Nanobody mutations at the surface of arsenate reductase

The nanobody covered a patch of a gammaproteobacterial arsenate reductase made up of one side of a helix, neighbouring strands and the loops around them. This surface mixed acidic side chains and arginines with nonpolar proline, isoleucine and leucine residues.

Target sequence: MSVEIYHNPRCSKSRATLALLEENGVTPDIRLYLENPPTEAQLADVISQLGITPRELLRKGEAEYKENNLNDDSLSDQQIIALMVQFPRLIERPIVITNGKARIGRPPEAVLEIL

Starting nanobody: QLQLVESGGGLVQAGGSLRLSCTASGRTHSMGWFRQGPGKEREFVALIEISDGSTYYADSVKGRFTISRDNAKNTLYLQMNSLKSEDTAVYYCAALAESDRPGYLRLYWGKGTRVTVSS

Predicted starting complex, target first:
């Protein structure tokens, strides 16, 4: 069973989620998604496994949100995914992925549901 | 595989100081300290990013603890000042470094070093 986490070491929720996984005997493969972003296909699969729309994964407080006009409701899901891959700070974190399921670690304990 | 060797733990009076060290056997992306007090969950203490030297601290230790790194010795330090009884814990060095799976990192842990702060 492999577990992957989209991790940002600067984010307290991301650090707490990673520590929680380790405390539960899980040693995840860590993607530093800001330096090594997913492909569009990978991110689309993750969003599907999260059970949300691409827009729901956006961090609206980032400068890139305004700069790329992401408040425009006419943007397609594919356009939003492409922007998140191009500007990965837009991606909400952490994301834990295992067994075809995904959860956002907000709160960190939510990820225990898919282990 | 990356190895982390900690030292510097011990018994100290409240208000005192200790300096923890952790030497890494290889290249790391970031390094930090976690601690686990009696009957508590393991908690974040401090982190340093190797690429730009940025540091991050838990609120409970800000102003009292300083994380730093000697790049030449590949050694992480935690200077702990103004120690309190609630700082009593096993302190674990942790590092993000390359795993054997290309493109992915892994979190590596040291064995821990015990710090006891007496009143």
């Amino acid at each position: 069973m492999s577990v992957e986490i989209y991790h940002n070491p600067r984010c307290s929720k991301s650090r707490a989620t990673l520590a929680l996984l380790e405390e539960n005997g899980v040693t995840p493969d860590i993607r530093l998604y800001l330096e090594n972003p997913p492909t569009e296909a990978q991110l689309a699969d993750v969003i599907s496994q999260l059970g949300i729309t691409p827009r729901e994964l956006l961090r609206k407080g980032e400068a890139e949100y305004k700069e790329n006009n992401l408040n425009d409701d006419s943007l397609s899901d594919q356009q939003i995914i492409a922007l998140m891959v191009q500007f990965p700070r837009l991606i909400e974190r952490p994301i834990v992925i295992t067994n075809g399921k995904a959860r956002i670690g907000r709160p960190p304990e939510a990820v225990l549901e898919i282990l | 595989q990356l190895q982390l060797v900690e030292s510097g733990g011990g018994l100290v009076q409240a208000g005192g100081s200790l300096r923890l060290s952790c030497t890494a056997s290889g290249r790391t992306h970031s390094m930090g300290w976690f601690r686990q007090g009696p009957g508590k969950e393991r908690e974040f203490v401090a982190l340093i990013e190797i690429s730009d030297g940025s540091t991050y601290y838990a609120d409970s230790v800000k102003g009292r603890f300083t994380i730093s790194r000697d790049n030449a010795k590949n050694t992480l330090y935690l200077q702990m000042n103004s120690l309190k009884s609630e700082d009593t814990a096993v302190y674990y060095c942790a590092a993000l470094a390359e795993s054997d799976r290309p493109g992915y990192l892994r979190l590596y842990w040291g064995k821990g070093t015990r710090v006891t702060v007496s009143s």

All structures and binding effects described here were computed, so however plausible they seem, none is a measurement. Numbering is sequential along each chain and follows no antibody scheme. Each trial was built on the best design so far, called the reference, and compared with it.

In the starting model, the binder's third hypervariable loop, CDR3, lay along target residues Asp29 to Leu32 and reached the helix at Leu18 and Glu22. Binder His29 in CDR1 hydrogen bonded to target Glu35, while residues in and around CDR2 met target Pro9 and Arg10.

Trial 1 combined Gly103Ala and Leu107Phe in CDR3, and predicted affinity fell sharply. The Gly103 backbone had hydrogen bonded to target Asn36, and Leu107 had rested against target Leu18 and Glu22. The variant could not be placed reliably on the target. An altered loop shape or crowding at the helix might have been responsible, but the two mutations could not be separated.

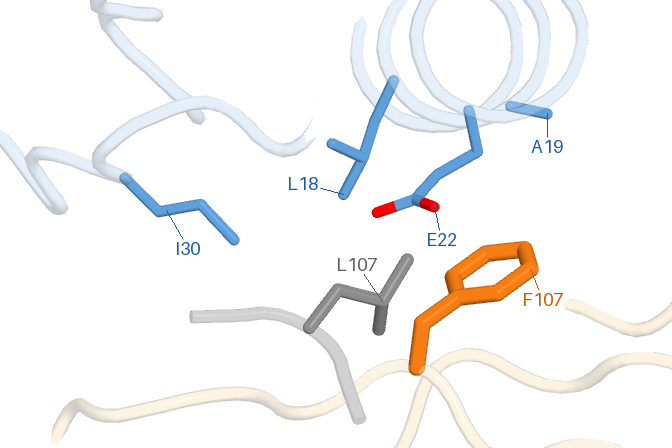
Leu107Phe beside target Leu18, Ala19, Glu22 and Ile30, with the old side chain in gray, the new one in orange and target residues in blue. Each close-up shows one of several predicted models, with close polar atoms joined by dashes; the text follows the consensus of the predictions, so the two can differ.

Trial 2, Tyr104Met, left predicted binding essentially unchanged. This CDR3 tyrosine had lain across target Glu4, Asp29, Ile30 and Arg31, hydrogen bonding to Glu4 and Arg31. Methionine gave up those bonds and the Ile30 contact but still covered the rest, suggesting that covering these strands mattered more than bonding to them. The reference kept tyrosine.

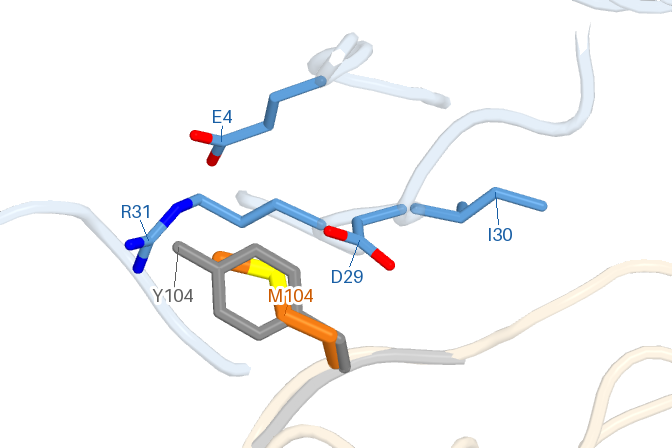
Tyr104Met with target Glu4, Asp29, Ile30 and Arg31.

In trial 3, Leu96Glu reduced predicted binding. Leucine, near the start of CDR3, had sat against target Pro9, and the glutamate variant gave no dependable binding geometry. A carboxylate is costly to pull out of water, which probably made it a poor neighbour for the nonpolar proline ring.

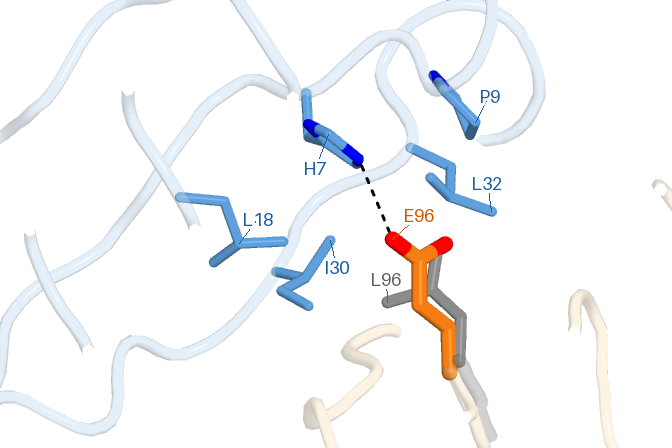
Leu96Glu among target His7, Pro9, Leu18, Ile30 and Leu32.

Trial 4 introduced Arg101Asp, and predicted affinity fell steeply. The CDR3 arginine had leaned on target Asp29 and formed a salt bridge with it. The new complex was too uncertain to read contacts from, but replacing an attractive charge pair with two nearby acids was a likely cause.

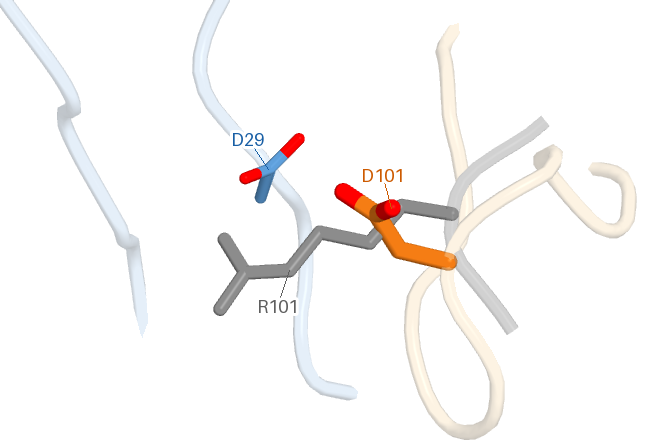
Arg101Asp and target Asp29.

Trial 5 paired Leu96Glu with Leu107Ala, and predicted binding was reduced. Glu96 traded the contact with target Pro9 for a hydrogen bond to His7 and a contact with Ile30. Ala107 only grazed target Glu22, Thr27 and Ile30, where leucine had rested on the helix. Leu96Glu had already been unfavorable alone, so alanine's contribution was unclear. The starting design remained the reference.

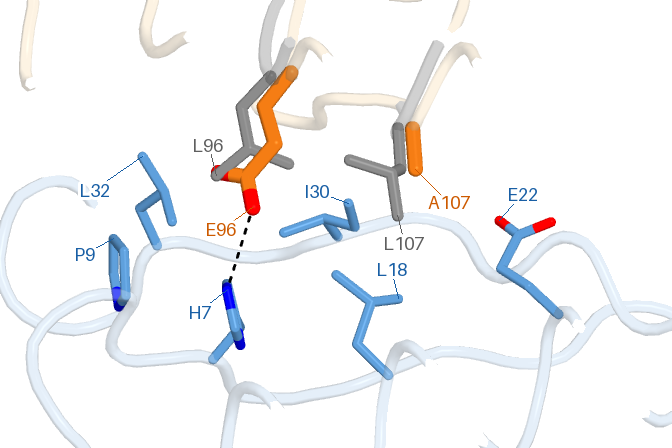
Leu96Glu and Leu107Ala with target His7, Pro9, Leu18, Glu22, Ile30 and Leu32.

In trial 6, Leu107Ser improved predicted binding. Leucine's packing against target Leu18 and Glu22 gave way to a hydrogen bond between serine and Glu22. A small hydroxyl group apparently suited this acidic spot on the helix better than a branched hydrocarbon did. Ser107 was carried forward in the new reference.

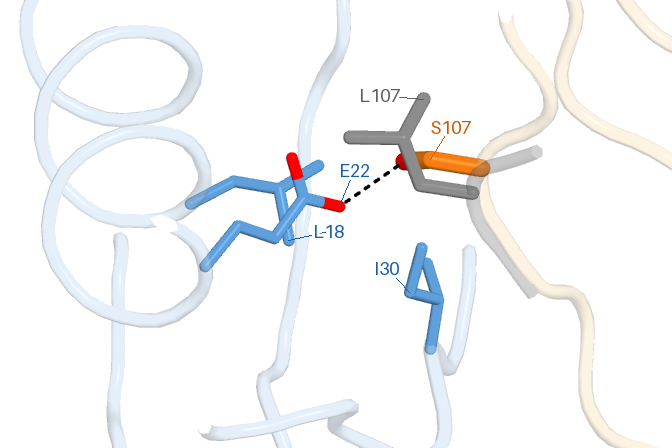
Leu107Ser near target Leu18, Glu22 and Ile30.

Trial 7, Arg106Phe, greatly reduced predicted binding. Arg106 had touched target Thr27 and supplied another salt bridge from CDR3 to target Asp29. No trustworthy arrangement emerged for the variant. A rigid, neutral ring cannot pair with an acid as arginine does, so lost charge, awkward shape or both may have been to blame.

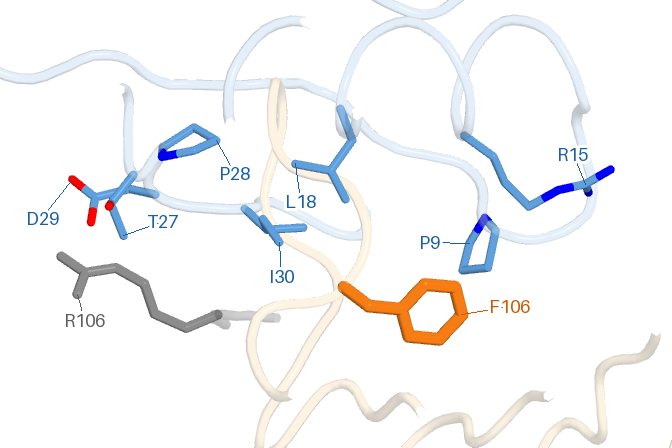
Arg106Phe laid onto the earlier design's pose, with target residues including Thr27, Pro28, Asp29 and Ile30.

With Leu96Gly in trial 8, predicted affinity fell a long way. In this reference the leucine only brushed target His7, Pro9, Ile30 and Leu32, and the variant had no well-defined placement. Such light contacts did not explain so large a loss. Leucine may have filled space or supported the base of CDR3, which glycine would leave more flexible.

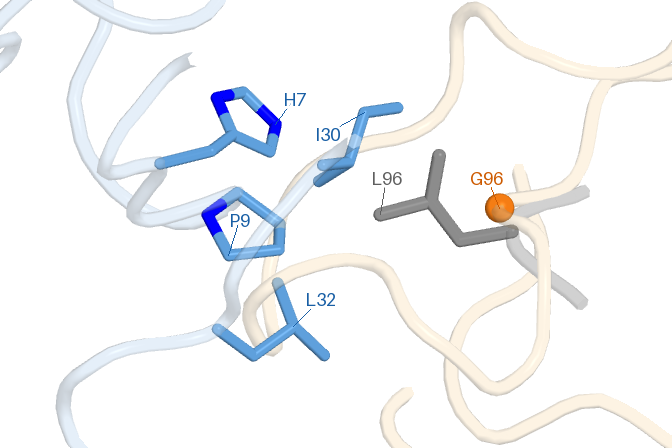
Leu96Gly superimposed on the earlier design's pose, beside target His7, Pro9, Ile30 and Leu32.

Trial 9 made Arg101Asn, with predicted binding about unchanged. The salt bridge to target Asp29 disappeared, and asparagine found no lasting partner. That bridge therefore looked dispensable, and the loss in trial 4 more likely came from adding a negative charge than from removing a positive one. Arg101 stayed in the reference.

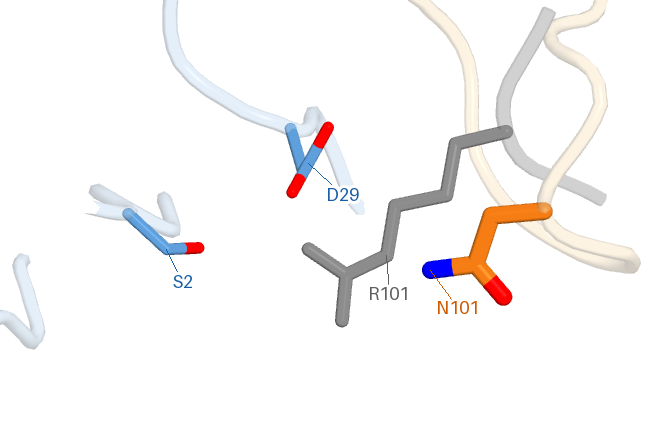
Arg101Asn with target Ser2 and Asp29.

In trial 10, Gly103Arg sharply reduced predicted binding. Glycine had reached target Asn36 through a backbone hydrogen bond, whereas the arginine variant could not be positioned with confidence. A long, charged side chain may have been hard to accommodate in this already arginine-rich loop, though no contacts were available to confirm it.

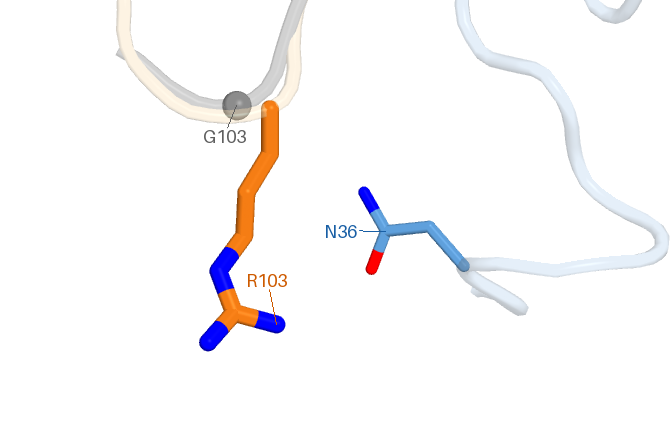
Arg ​replacing Gly103, laid onto the earlier design's pose near target Asn36.

Trial 11 combined Arg101Val and Tyr104Lys, and predicted affinity fell heavily. The original residues had provided a salt bridge to target Asp29, a hydrogen bond to target Glu4 and broad coverage of the strands. The variant's placement was unreliable. The earlier tolerance of asparagine at binder position 101 cast some suspicion on the lysine, but valine could have had its own cost.

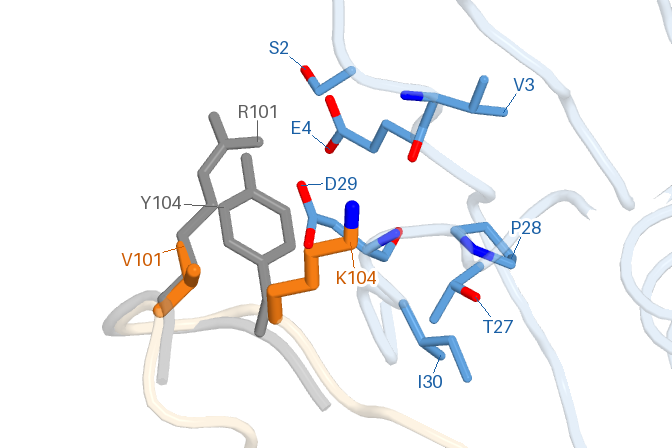
Arg101Val and Tyr104Lys overlaid on the earlier design's pose, with target residues including Ser2, Glu4, Asp29 and Ile30.

Trial 12 put Tyr104Met into the Ser107 background, and predicted binding was effectively unchanged. Methionine retained contact with target Glu4, Asp29 and Arg31 while losing Ile30 and the hydrogen bond to Glu4. Elsewhere, binder Leu47 gained contact with target Arg10. A long, mostly nonpolar side chain again seemed an adequate substitute, although it was not carried forward.

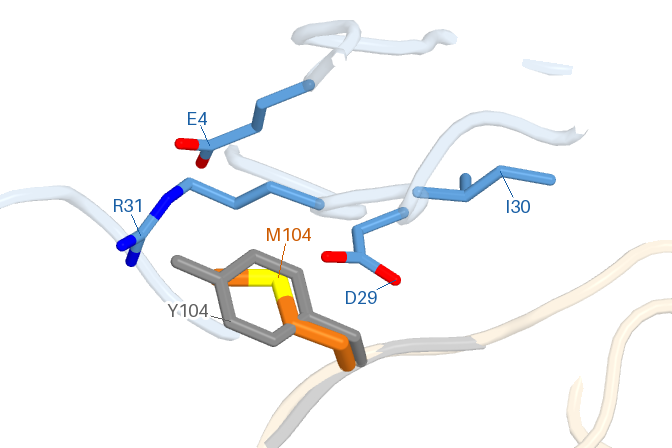
Tyr104Met against target Glu4, Asp29, Ile30 and Arg31.

Tyr104Asn, in trial 13, reduced predicted binding severely. Tyrosine had spanned target Glu4 and Asp29 through Arg31, and with asparagine no convincing complex formed. Asparagine can hydrogen bond but is short and polar. Its contrast with methionine suggested that this position needed reach and nonpolar surface to lie over the carbon portions of the charged target side chains.

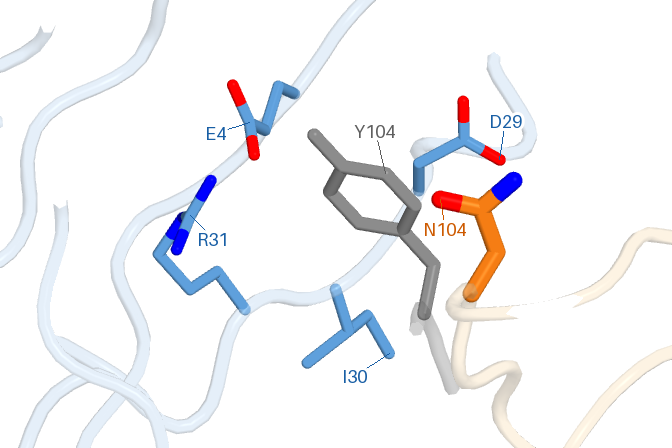
Tyr104Asn alongside target Glu4, Asp29, Ile30 and Arg31.

Trial 14 brought Tyr56Phe and Leu105Tyr together, and predicted affinity rose. At the edge of CDR2, Phe56 stayed against target Arg10 without tyrosine's hydrogen bond. In CDR3, Tyr105 preserved both the backbone-to-backbone hydrogen bond with target Ile30 and the packing against Ile30 and Leu32. Binder His29 also gained packing against target Glu35, as did binder Glu49 against target Arg10. The larger ring at 105 may have covered the nonpolar patch better, but neither mutation was tested alone. Both entered the reference.

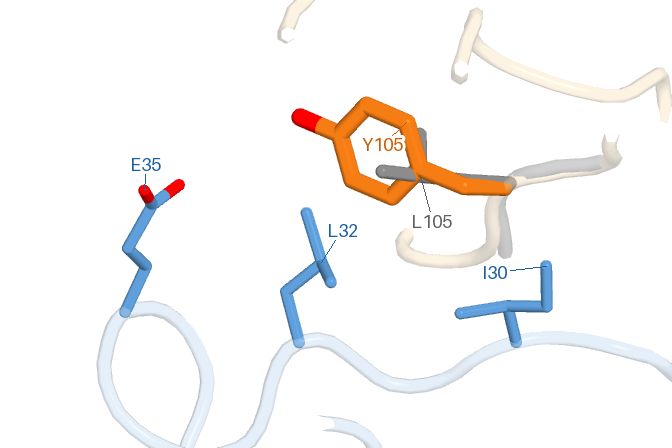
Leu105Tyr with target Ile30, Leu32 and Glu35.

In trial 15, Ser30Phe improved predicted binding. The CDR1 serine had scarcely reached target Pro9, while phenylalanine settled against both Pro9 and Leu32, plausibly burying nonpolar surface that serine had left open. Binder Phe34 gained contact with target Arg15, while binder Glu49 and Leu96 lost their packing against target Arg10 and Pro9, respectively. This variant became the reference.

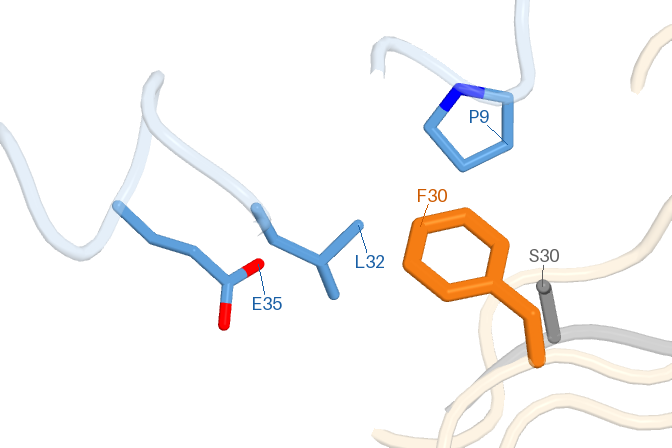
Ser30Phe beside target Pro9, Leu32 and Glu35.

Trial 16 was Ser107Ala, and predicted affinity fell sharply. The hydrogen bond to target Glu22 was lost, and the nanobody adopted a different pose in which alanine touched target Glu23. Since these side chains differ only by a hydroxyl, the result suggested that serine's advantage over leucine involved its hydrogen bond as well as any benefit of small size.

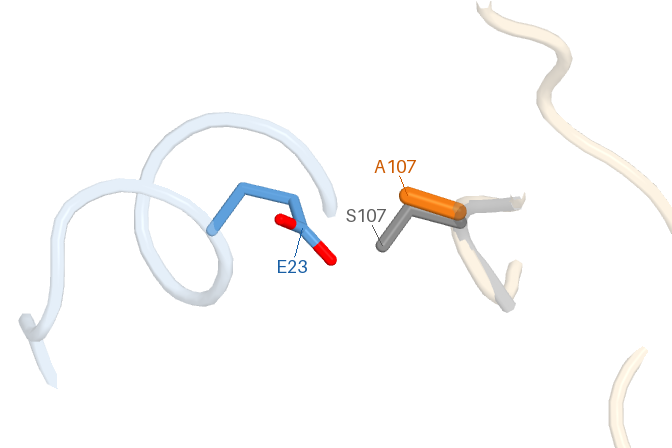
Ser107Ala and target Glu23, with the old binder laid onto the new pose.

Trial 17 tested Tyr104Lys alone, and predicted binding was reduced. Lysine formed a salt bridge with target Glu4 and touched Asp29, but it lacked tyrosine's wider coverage and brought a positive charge close to target Arg31. Repulsion and lost packing probably outweighed the new charge pair.

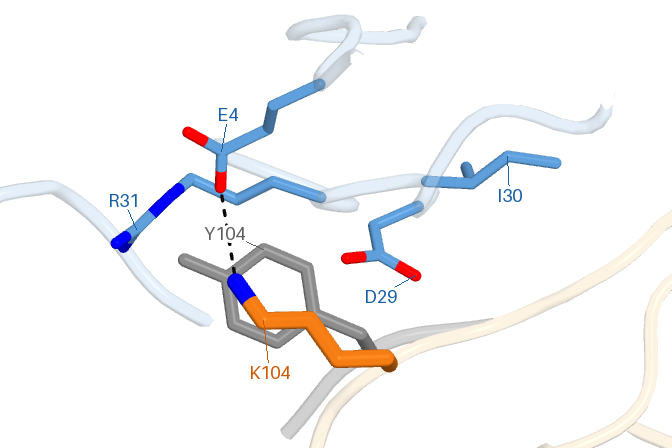
Tyr104Lys among target Glu4, Asp29, Ile30 and Arg31.

In trial 18, Gly103His left predicted binding roughly unchanged. The backbone hydrogen bond to target Asn36 was replaced by glancing contacts with target Ile30 and Asn36. Neither glycine nor that bond appeared essential, so the loss with arginine more likely reflected its particular charge or length. The reference kept Gly103.

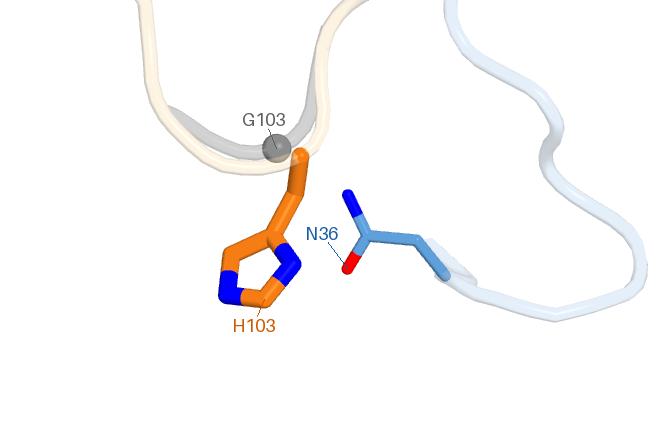
Gly103His next to target Asn36.

The best design overall came from trial 15 and carried Ser30Phe, Tyr56Phe, Leu105Tyr and Leu107Ser. Its predicted binding was greatly improved over the start, and its interface was modelled with confidence.

Final nanobody: QLQLVESGGGLVQAGGSLRLSCTASGRTHFMGWFRQGPGKEREFVALIEISDGSTFYADSVKGRFTISRDNAKNTLYLQMNSLKSEDTAVYYCAALAESDRPGYYRSYWGKGTRVTVSS

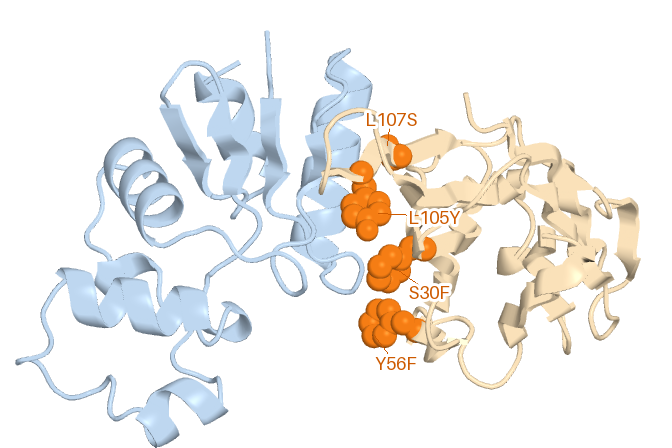
The whole final complex, with the target in pale blue, the binder in pale orange and the side chains that differ from the start as orange spheres.

Taken together, the predictions favored nonpolar coverage of target Pro9, Ile30 and Leu32, flanked by well-matched polar contacts. On the binder, that meant phenylalanine at 30, leucine at 96, and a large uncharged residue, tyrosine or methionine, at 104. Tyr105, with its backbone paired to target Ile30, and Phe56, against target Arg10, were supported only as a pair. The favored polar partners were Ser107 for target Glu22 and Arg106 for target Asp29. Binder positions 101 and 103 had some latitude, accepting asparagine and histidine, respectively.

The predictions argued against acids at binder positions 96 and 101, glycine at 96, arginine at 103, a short polar or positively charged side chain at 104, phenylalanine at 106, and removal of the hydroxyl at 107.